Designing an antibody Fv against the addiction module toxin RelE from Campylobacterota

Target sequence: MTFKTTELFDKQAKKLSKKYKNLKNDLKLLIGDFESLHQSSTSIQKNLYKIRLANSNKNKGKSAGYRIYYYVKVEETTYLLTIYDKSDVEIIDEDLLIELIENL

Starting Fv, numbered sequentially along each chain: VH: QVQLVESGGGVVQPGRSLRLSCAASGFTKPVSKMHWVRQAPGKGLEWVALIIGKGSETYYADSVKGRFTISRDNSKNTVYLQVNTLRAEDTALYYCARIYKTVTGDEIREEAYWGQGTLVTVSS VL: QSVLTQPPSVSAAPGQMVTISCSGSSSKFGRQVVSWYQHLPGTAPKLLIYDNNKRHSGIPDRFSGSKSGTSVTLGITGLQTGDEADYYCGTRDYSVNAEVFGGGTKLTVL

Co-folded model of the target and the binder:
């Protein structure tokens, strides 16, 4: 499984890492356990998914952690599109997600 | 405000074709996703087709696959449904619909906008 | 393609309550979310409930939705004559990017 990110994801992750020092390790868990975690993700559209990832800085479960939208393209490439913490005021709509996919 | 307007319906003989249009107005940005849904007389709603993005990704109900083509003109914010090889069972009121979700934090909202429909009557 | 089954009709007197059921095939439907639409003849369909149980903006709280596995219901309390309409459940089938609608339920307020 190959993982790639969008420019938006990178900017969001950089911003979050200033607030949550353990973000890199949390993302390593996502990548390392992706096959299992993907089975519990929420479908948004064909090949487009949302997953909850625990924010280890909070000592709480997945419902209080990060939200990651990702796109699974054929040939086992997964694109991480956006990331935000539940507590952030981020507005994510299907039009944005579709635009991100079209620009891959 | 936000409005979807269908046009291009009419009375046609079996085997003929029509081009239906759905003009979108009042949206702050181009509509990336549009559905066609139809209702035959005395019947329920039936999903027909979906176009996503710039028009490269399209999906169809089995009942119309191979006969109908959905397309768009992004410069006019208009979606089309080319309905070919029409059959009596294609007689229906054809709606376009924009159904989409937004998320803020964990708040999920859904919006659905429907036009008033354009009538296609296939009669011999 | 998925099938959503609704009763063809329900009725009750003004002020009473009805429920309208919607059921789908198998475990696939159990993981999908459901919307409810009101369709008055001669008008566009109107979104009532989305994400199983969330009311769309402007929908009075006498309309409610619930989902338990593959069992889905729309509840309407305090029935009014203006509630006479066709009601549809709908869901998105993500495997084929299709919307699927139930057959519709005609509500008569006696």
């Amino acid at each position: 499984m190959t993982f790639k990110t969008t420019e938006l994801f990178d900017k969001q992750a950089k911003k979050l890492s200033k607030k949550y020092k353990n973000l890199k390790n949390d993302l390593k868990l996502l990548i390392g356990d992706f096959e299992s975690l993907h089975q519990s993700s929420t479908s948004i559209q064909k090949n487009l998914y949302k997953i909850r990832l625990a924010n280890s800085n909070k000592n709480k479960g997945k419902s209080a952690g990060y939200r990651i939208y990702y796109y699974v393209k054929v040939e086992e490439t997964t694109y991480l599109l956006t990331i935000y913490d539940k507590s952030d005021v981020e507005i994510i709509d299907e039009d944005l997600l579709i635009e991100l996919i079209e620009n891959l | 405000q936000v409005q979807l307007v269908e046009s291009g319906g009419g009375v046609v003989q079996p085997g003929r074709s029509l081009r239906l249009s759905c003009a979108a107005s009042g949206f702050t940005k181009p509509v990336s996703k549009m559905h066609w849904v139809r209702q035959a007389p005395g019947k329920g709603l039936e999903w027909v087709a979906l176009i996503i993005g710039k028009g490269s990704e399209t999906y169809y109900a089995d009942s119309v696959k191979g006969r109908f083509t959905i397309s768009r003109d992004n410069s006019k914010n208009t979606v089309y449904l080319q309905v070919n090889t029409l059959r009596a069972e294609d007689t229906a009121l054809y709606y376009c619909a924009r159904i989409y979700k937004t998320v803020t934090g964990d708040e999920i909202r859904e919006e659905a906008y429907w036009g008033q429909g354009t009538l296609v009557t296939v009669s011999s | 393609q998925s099938v959503l089954t609704q009763p063809p009709s329900v009725s009750a007197a003004p002020g009473q309550m009805v429920t309208i059921s919607c059921s789908g095939s198998s475990s696939k439907f159990g993981r999908q979310v459901v919307s409810w639409y009101q369709h008055l003849p001669g008008t566009a369909p109107k979104l009532l409930i989305y994400d199983n149980n969330k009311r769309h903006s402007g929908i009075p709280d006498r309309f409610s939705g619930s989902k338990s596995g593959t069992s889905v219901t729309l509840g309407i309390t305090g029935l009014q004559t203006g509630d006479e309409a066709d009601y549809y459940c709908g869901t998105r089938d993500y495997s084929v990017n299709a919307e699927v609608f139930g057959g519709g339920t005609k509500l008569t307020v006696l």

All structures and outcomes here are computed predictions rather than measurements, and real binding may differ.

1. Does the heavy-chain p.Glu57Leu/p.Thr104Met variant retain less affinity than the starting design, our first baseline? Yes, it is predicted to retain less. Heavy-chain Glu57 has no steady partner on the target, and heavy-chain Thr104 only grazes target Glu90 and Ile91. The variant has no reliable modelled pose, and such faint original contacts do not explain the loss.

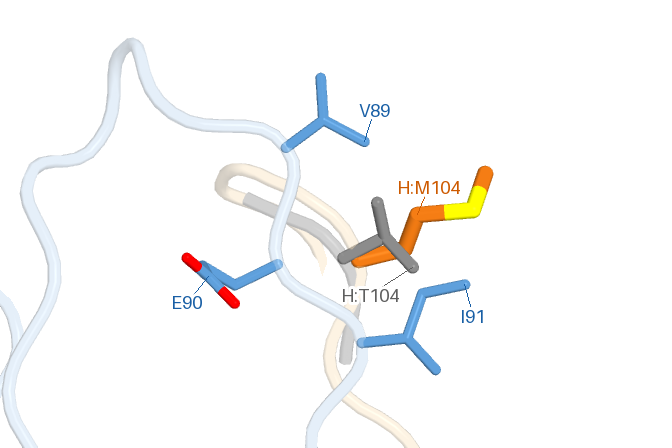
Heavy-chain p.Thr104Met is shown with target Val89, Glu90 and Ile91, with the old side chain gray, the new one orange and target residues blue. Only one of the repeated predictions is pictured each time, with dashes for its possible hydrogen bonds; the text follows the consensus of the predictions, so the two can differ.

2. If you tried heavy-chain p.Asp106Tyr, what would you anticipate for binding? A large decline is predicted. Heavy-chain Asp106 forms salt bridges with target Arg67 and Lys86, whereas the tyrosine variant cannot be placed with confidence. A bulky, neutral ring is probably a poor substitute for a small carboxylate among these positive charges.

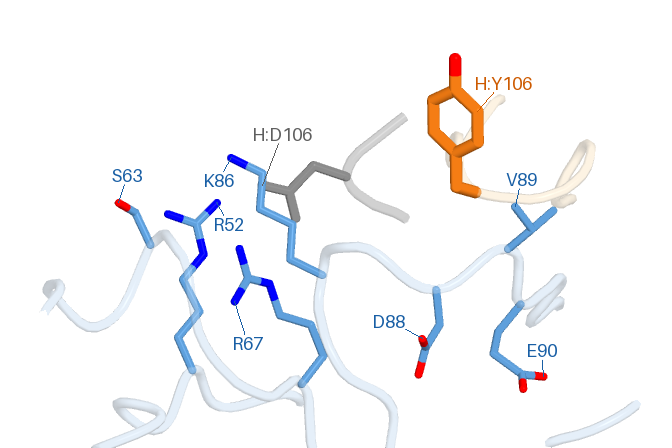
Heavy-chain p.Asp106Tyr is overlaid on the baseline pose near target Arg52, Arg67 and Lys86.

3. Would heavy-chain p.Ile52Lys/p.Gly105Ala leave the antibody binding any differently? Yes, it is expected to bind far more weakly. In the baseline, heavy-chain Ile52 rests against target Ile98, and the heavy-chain Gly105 backbone hydrogen-bonds to target Tyr84. No dependable pose emerges afterward. Putting a charge into a hydrophobic contact may be costly, but we cannot separate that from the alanine's effect.

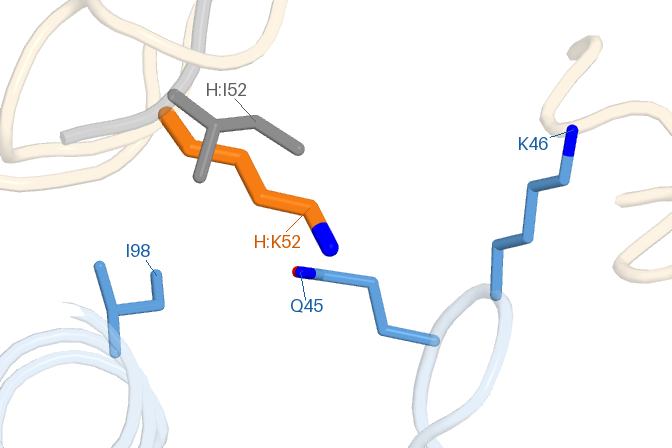
Heavy-chain p.Ile52Lys is overlaid on the baseline pose near target Gln45, Lys46 and Ile98.

4. How would you rate heavy-chain p.Asp106Asn/light-chain p.Tyr94Ile? Most likely harmful to predicted binding. Asparagine lacks the charge that pairs with target Arg67 and Lys86, while isoleucine replaces the CDR-L3 ring lying against target Ser43 and Ile44. Either loss could matter, and the new arrangement is too uncertain to interpret.

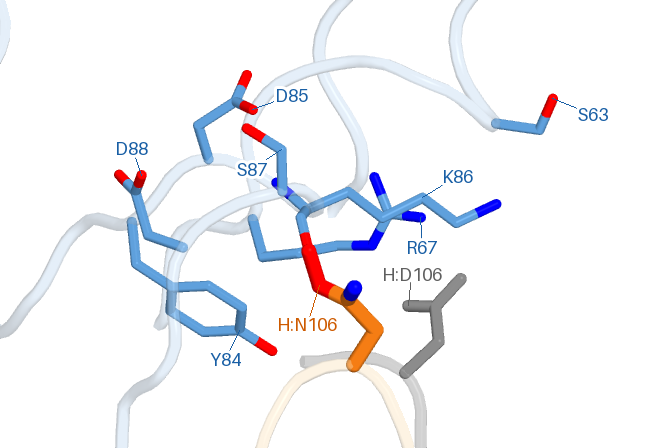
Heavy-chain p.Asp106Asn is shown with target Arg67, Tyr84 and Lys86.

5. Can you say whether the antibody attaches better after heavy-chain p.Gly53Phe/p.Ile99His? No, it is predicted to attach about as before, so the baseline stays. Where the CDR-H2 glycine made only glancing contact, phenylalanine packs against target Ile98, Ile101 and Glu102. The histidine, like the isoleucine before it, merely brushes target Glu94. Losses elsewhere may offset the added packing: heavy-chain Lys33 leaves target Ile98, and light-chain Arg92 loses its salt bridge to target Glu94.

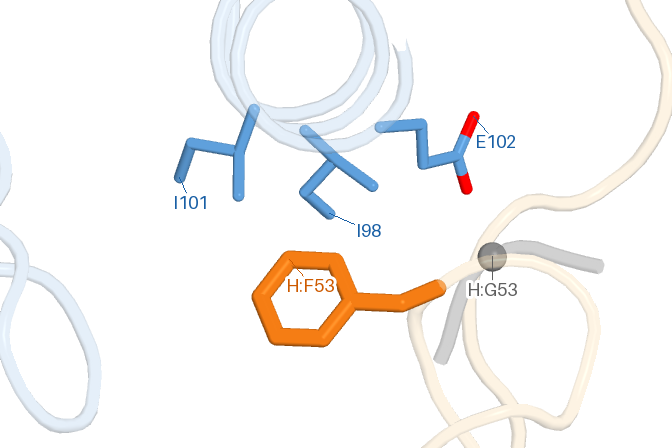
Heavy-chain p.Gly53Phe is shown with target Ile98, Ile101 and Glu102.

6. Which binds more tightly, the heavy-chain p.Ser32Leu/p.Lys54Arg variant or the baseline? The variant is predicted to, and it becomes the new baseline. In CDR-H1, serine hydrogen-bonded to target Asp95 and packed against it and Ile98; leucine bonds to Asp95 through its backbone and extends the packing to target Glu99. In CDR-H2, arginine keeps the lysine's backbone hydrogen bond to target Glu102 and adds salt bridges to target Glu99 and Glu102. A larger nonpolar surface and a broad, positive guanidinium group both plausibly suit this acidic helix with its exposed isoleucine, though neither edit can claim the gain alone.

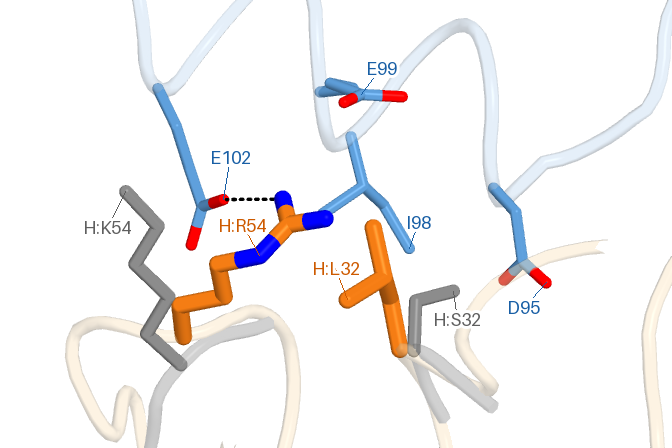
Heavy-chain p.Ser32Leu/p.Lys54Arg is shown with target Asp95, Ile98, Glu99 and Glu102.

7. Does heavy-chain p.Leu32His/p.Asp106Tyr retain less affinity than this baseline? Yes, far less is predicted. The edits remove the leucine lying along the target helix and the aspartate that now pairs with target Arg52, Arg67 and Lys86, leaving no trustworthy pose. The tyrosine was very damaging alone in variant 2, so we learn little about the histidine.

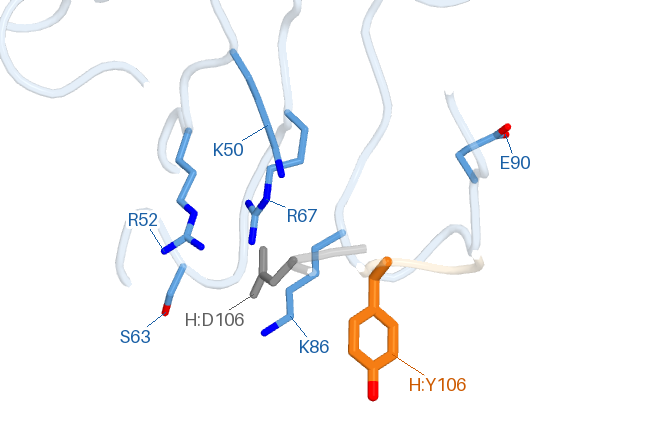
Heavy-chain p.Asp106Tyr is overlaid on the baseline pose near target Lys50, Arg52, Arg67 and Lys86.

8. What would you anticipate from heavy-chain p.Gly105Asp? Essentially no change in computed binding, so the baseline stands. The glycine's backbone hydrogen bonds to target Lys50 and Tyr84 give way to a backbone bond to target Arg52 and salt bridges with target Arg67 and Lys86. However, neighboring heavy-chain Asp106 loses its hold on target Lys86. The adjacent acids appear to share out the same basic patch with little net benefit.

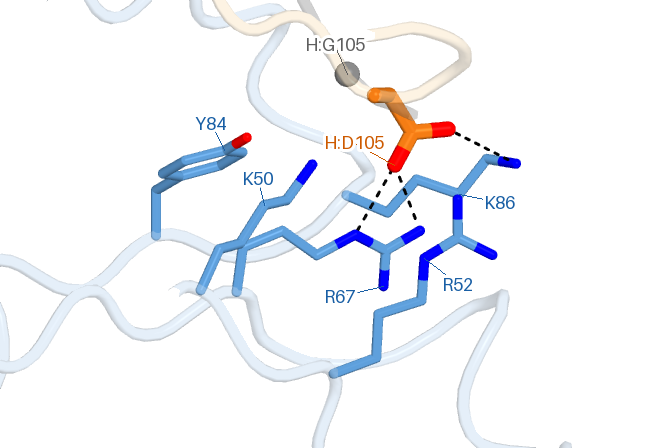
Heavy-chain p.Gly105Asp is shown with target Lys50, Arg52, Arg67, Tyr84 and Lys86.

9. Would light-chain p.Ser95Leu make the antibody bind any differently? No, predicted binding is essentially the same, and the edit is not kept. Serine and leucine alike only skim target Lys46, so this CDR-L3 position seems to offer a larger side chain little to grip. A new contact between heavy-chain Ile108 and target Lys50 brings no evident advantage.

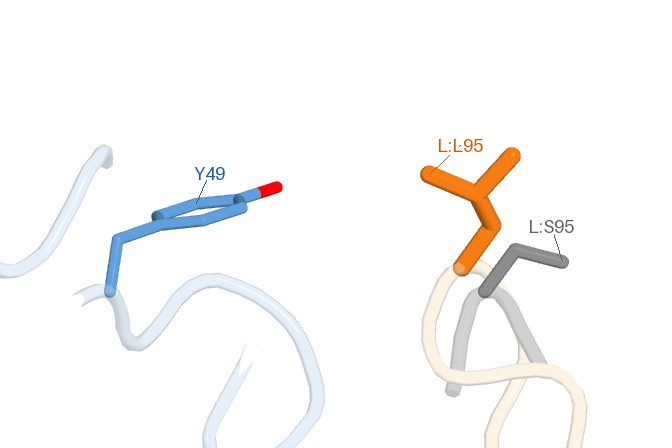
Light-chain p.Ser95Leu is shown with target Tyr49.

10. How does light-chain p.Asn97Lys rate as a modification? Most likely harmful, according to the prediction. Asparagine lightly touches target Gln45 and Lys46, whereas lysine finds no lasting partner, and heavy-chain Ile52 also loses its packing against target Gln45. A short, neutral amide may fit here better than a long, positive side chain that target Lys46 could repel.

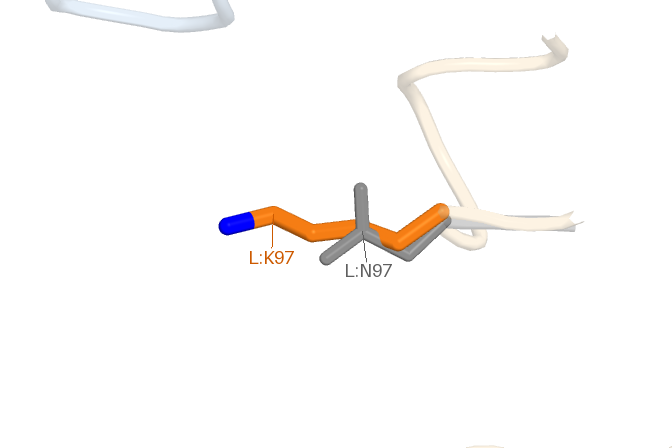
Light-chain p.Asn97Lys is shown with the old binder overlaid on the new pose and no target residue near enough to draw.

11. Could you say whether the antibody attaches better after heavy-chain p.Gly55Arg/light-chain p.Tyr94His? No, it is expected to attach less well. Arginine keeps the glycine's backbone hydrogen bond to target Glu102 and adds bonding and packing there. Histidine gains a hydrogen bond to target Ser43 but lacks the tyrosine's packing against target Ile44. Elsewhere, heavy-chain Leu32 parts from target Ile98, while light-chain Arg92 regains its salt bridge to target Glu94. Lost hydrophobic packing may outweigh the new polar contacts, but we cannot tell which edit is responsible.

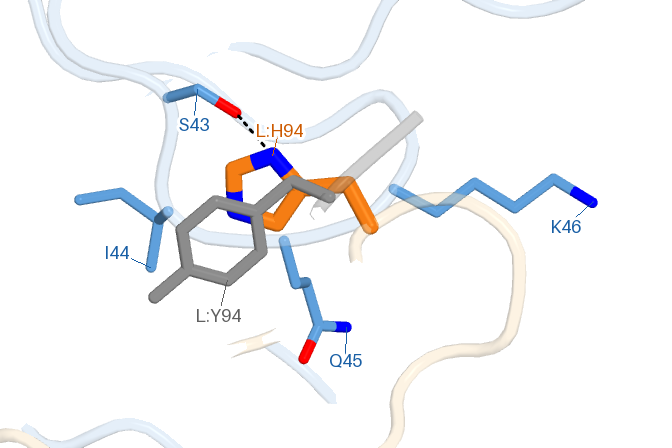
Light-chain p.Tyr94His is shown with target Ser43, Ile44, Gln45 and Lys46.

12. Compare heavy-chain p.Arg98Ser/p.Ile99Lys with the baseline: which binds more tightly? The baseline does, by a wide predicted margin. Heavy-chain Arg98 forms a salt bridge with target Asp95, while heavy-chain Ile99 hardly reaches target Glu94. The variant settles into no convincing pose. Serine cannot supply that salt bridge, and a lysine next door apparently does not compensate, or does harm of its own.

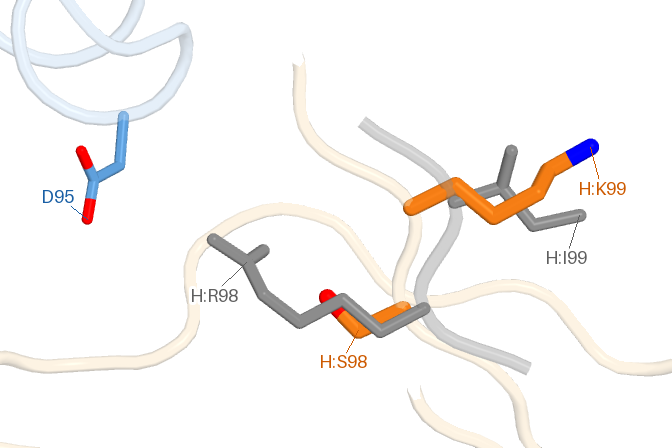
Heavy-chain p.Arg98Ser/p.Ile99Lys is shown with target Asp95.

13. Does heavy-chain p.Lys33His/p.Asp106Glu retain less affinity than the baseline? Yes, its modelled affinity is lower. The lysine's salt bridge to target Glu94 gives way to faint histidine contacts. Glutamate still lies against target Lys86 but makes none of the aspartate's salt bridges to target Arg52, Arg67 and Lys86. This suggests that length matters as well as charge at heavy-chain position 106, although either edit could account for the decline.

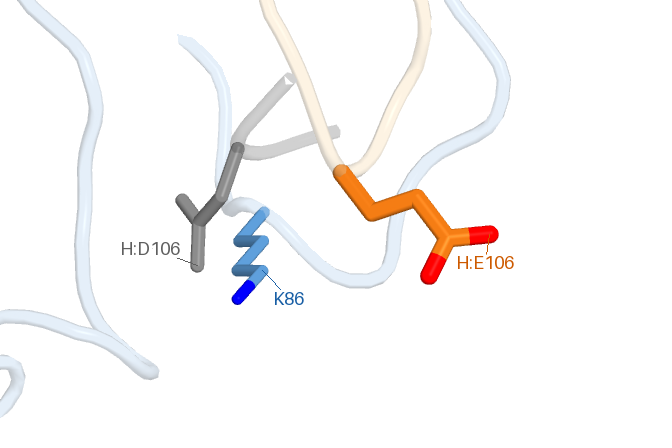
Heavy-chain p.Asp106Glu is shown with target Lys86, the old binder overlaid on the new pose.

14. If you tried heavy-chain p.Thr102Ile/p.Gly105Asp, what would you expect? An improvement is predicted, and both edits enter the baseline. Aspartate again trades the glycine's backbone bonds for a bond to target Arg52 and salt bridges with target Arg67 and Lys86. Isoleucine gives up the threonine's packing against target Asp93 and just brushes target Ile91 and Ile92, while heavy-chain Val103 gains contact with target Ile44. Because the aspartate alone was neutral in variant 8, the isoleucine seems to make the difference, by itself or in partnership, though its own light contacts do not explain how.

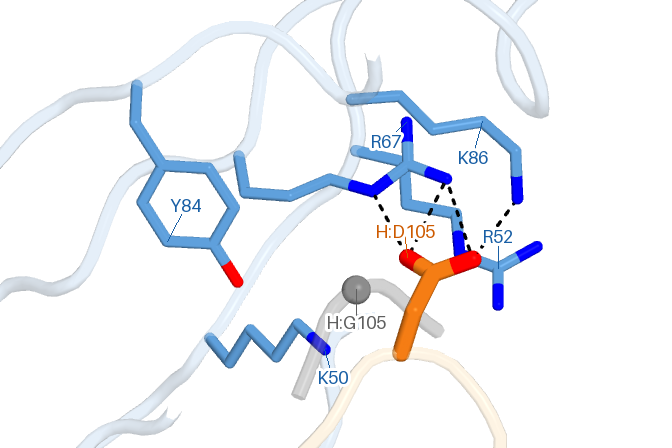
Heavy-chain p.Gly105Asp is shown among target Lys50, Arg52, Arg67, Tyr84 and Lys86.

15. Would heavy-chain p.Thr104Val leave the antibody binding any differently? Yes, it is predicted to bind more strongly, and the edit is carried forward. Valine keeps the threonine's packing against target Ile91 but loses its backbone hydrogen bond to target Lys50. Among other shifts, heavy-chain Ile102 now packs against target Ile91 too, and heavy-chain Lys101 takes over from Val103 against target Ile44. Swapping a hydroxyl for a methyl plausibly favors this hydrophobic cluster. Compactness may also matter, since methionine here was part of the decline in variant 1.

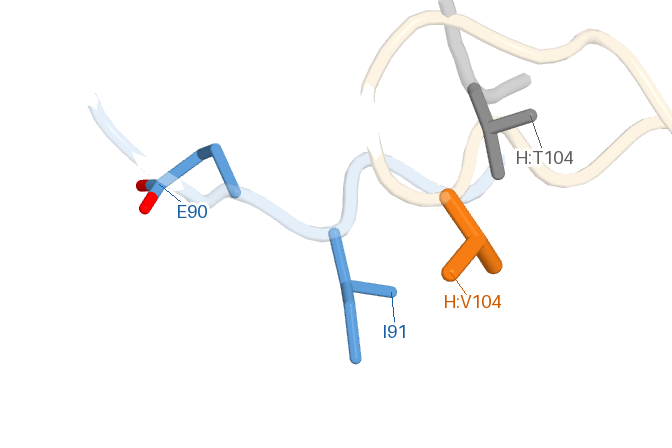
Heavy-chain p.Thr104Val is shown with target Glu90 and Ile91.

16. How would you rate heavy-chain p.Gly53Ile/p.Asp106Gln? Most likely very harmful to computed binding. Heavy-chain Gly53 scarcely meets target Ile98 and Glu102, while heavy-chain Asp106 now forms salt bridges with target Lys50, Arg52 and Arg67. The variant's placement is unresolved. The missing charge is the likelier cause, since variant 5 tolerated phenylalanine at heavy-chain position 53, but a beta-branched isoleucine could behave differently.

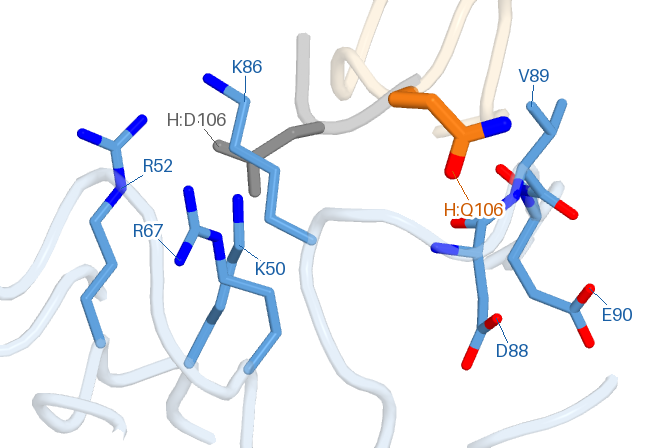
Heavy-chain p.Asp106Gln is overlaid on the baseline pose near target Lys50, Arg52, Arg67 and Lys86.

17. Can you say whether heavy-chain p.Asp105Leu/light-chain p.Asn97Gly makes the antibody attach better? No, it is predicted to attach less well. In this baseline, heavy-chain Asp105 bonds backbone to backbone with target Glu90, whereas leucine only grazes target Val89 and Glu90. Glycine loses the asparagine's hydrogen bond to target Gln45 and its packing against target Lys46. Heavy-chain Asp106 also loses its salt bridge to target Arg52. Gains elsewhere apparently fall short, and either edit may contribute.

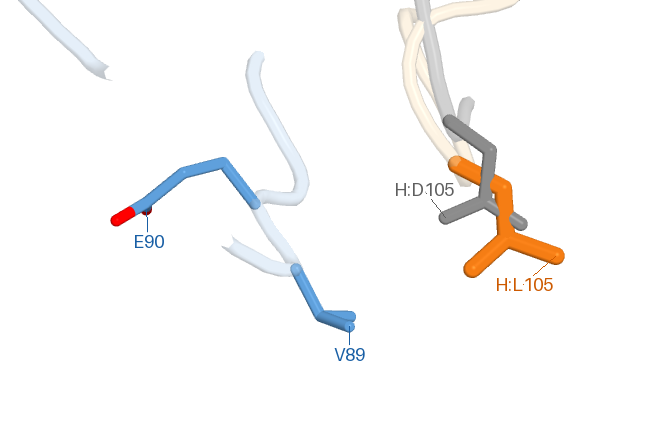
Heavy-chain p.Asp105Leu is shown with target Val89 and Glu90.

The best design overall is variant 15, which carries heavy-chain p.Ser32Leu/p.Lys54Arg/p.Thr102Ile/p.Thr104Val/p.Gly105Asp and an unchanged light chain. Its predicted binding is far better than that of the starting design, with moderate confidence in the modelled interface.

Final sequence: VH: QVQLVESGGGVVQPGRSLRLSCAASGFTKPVLKMHWVRQAPGKGLEWVALIIGRGSETYYADSVKGRFTISRDNSKNTVYLQVNTLRAEDTALYYCARIYKIVVDDEIREEAYWGQGTLVTVSS VL: QSVLTQPPSVSAAPGQMVTISCSGSSSKFGRQVVSWYQHLPGTAPKLLIYDNNKRHSGIPDRFSGSKSGTSVTLGITGLQTGDEADYYCGTRDYSVNAEVFGGGTKLTVL

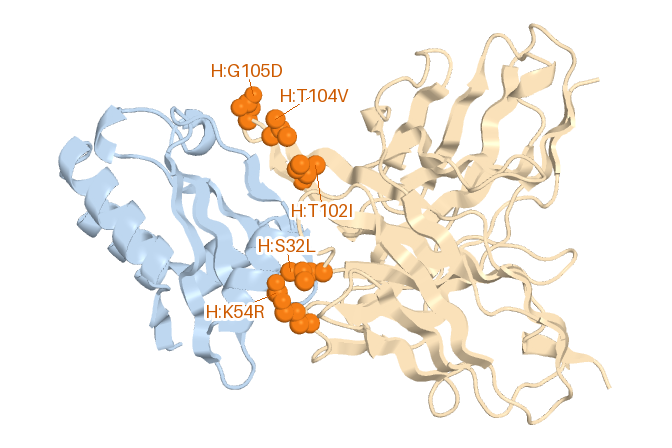
The whole final complex is shown with the target pale blue, the binder pale orange and the side chains that differ from the start as orange spheres.

So what does this target want from a binder? At the basic patch around target Lys50, Arg52 and Arg67, the predictions favor a short acid, heavy-chain Asp106. Every variant replacing it fares worse, even with glutamate, although only tyrosine is tested alone. Along the target's acidic helix they favor positive partners: heavy-chain Lys33 for target Glu94, heavy-chain Arg98 for target Asp95, and heavy-chain Arg54 for target Glu99 and Glu102. Nonpolar heavy-chain Leu32 and Ile52 cover target Ile98.

In CDR-H3, the predictions favor backbone pairing with target Glu90, Ile92 and Glu94, made by heavy-chain Asp105, Val103 and Lys101, with the branched, hydrophobic heavy-chain Ile102 and Val104 against target Ile91. Along target Ser43 to Lys46, they favor the aromatic ring of light-chain Tyr94 and the neutral amide of light-chain Asn97.

They disfavor lysine at light-chain position 97 and, less certainly because the edits come in pairs, a charge at heavy-chain position 52 or the loss of heavy-chain Lys33 or Arg98. Extra bulk at the edge of the interface brings no dependable predicted gain, particularly when established packing or charge pairs are lost along the way.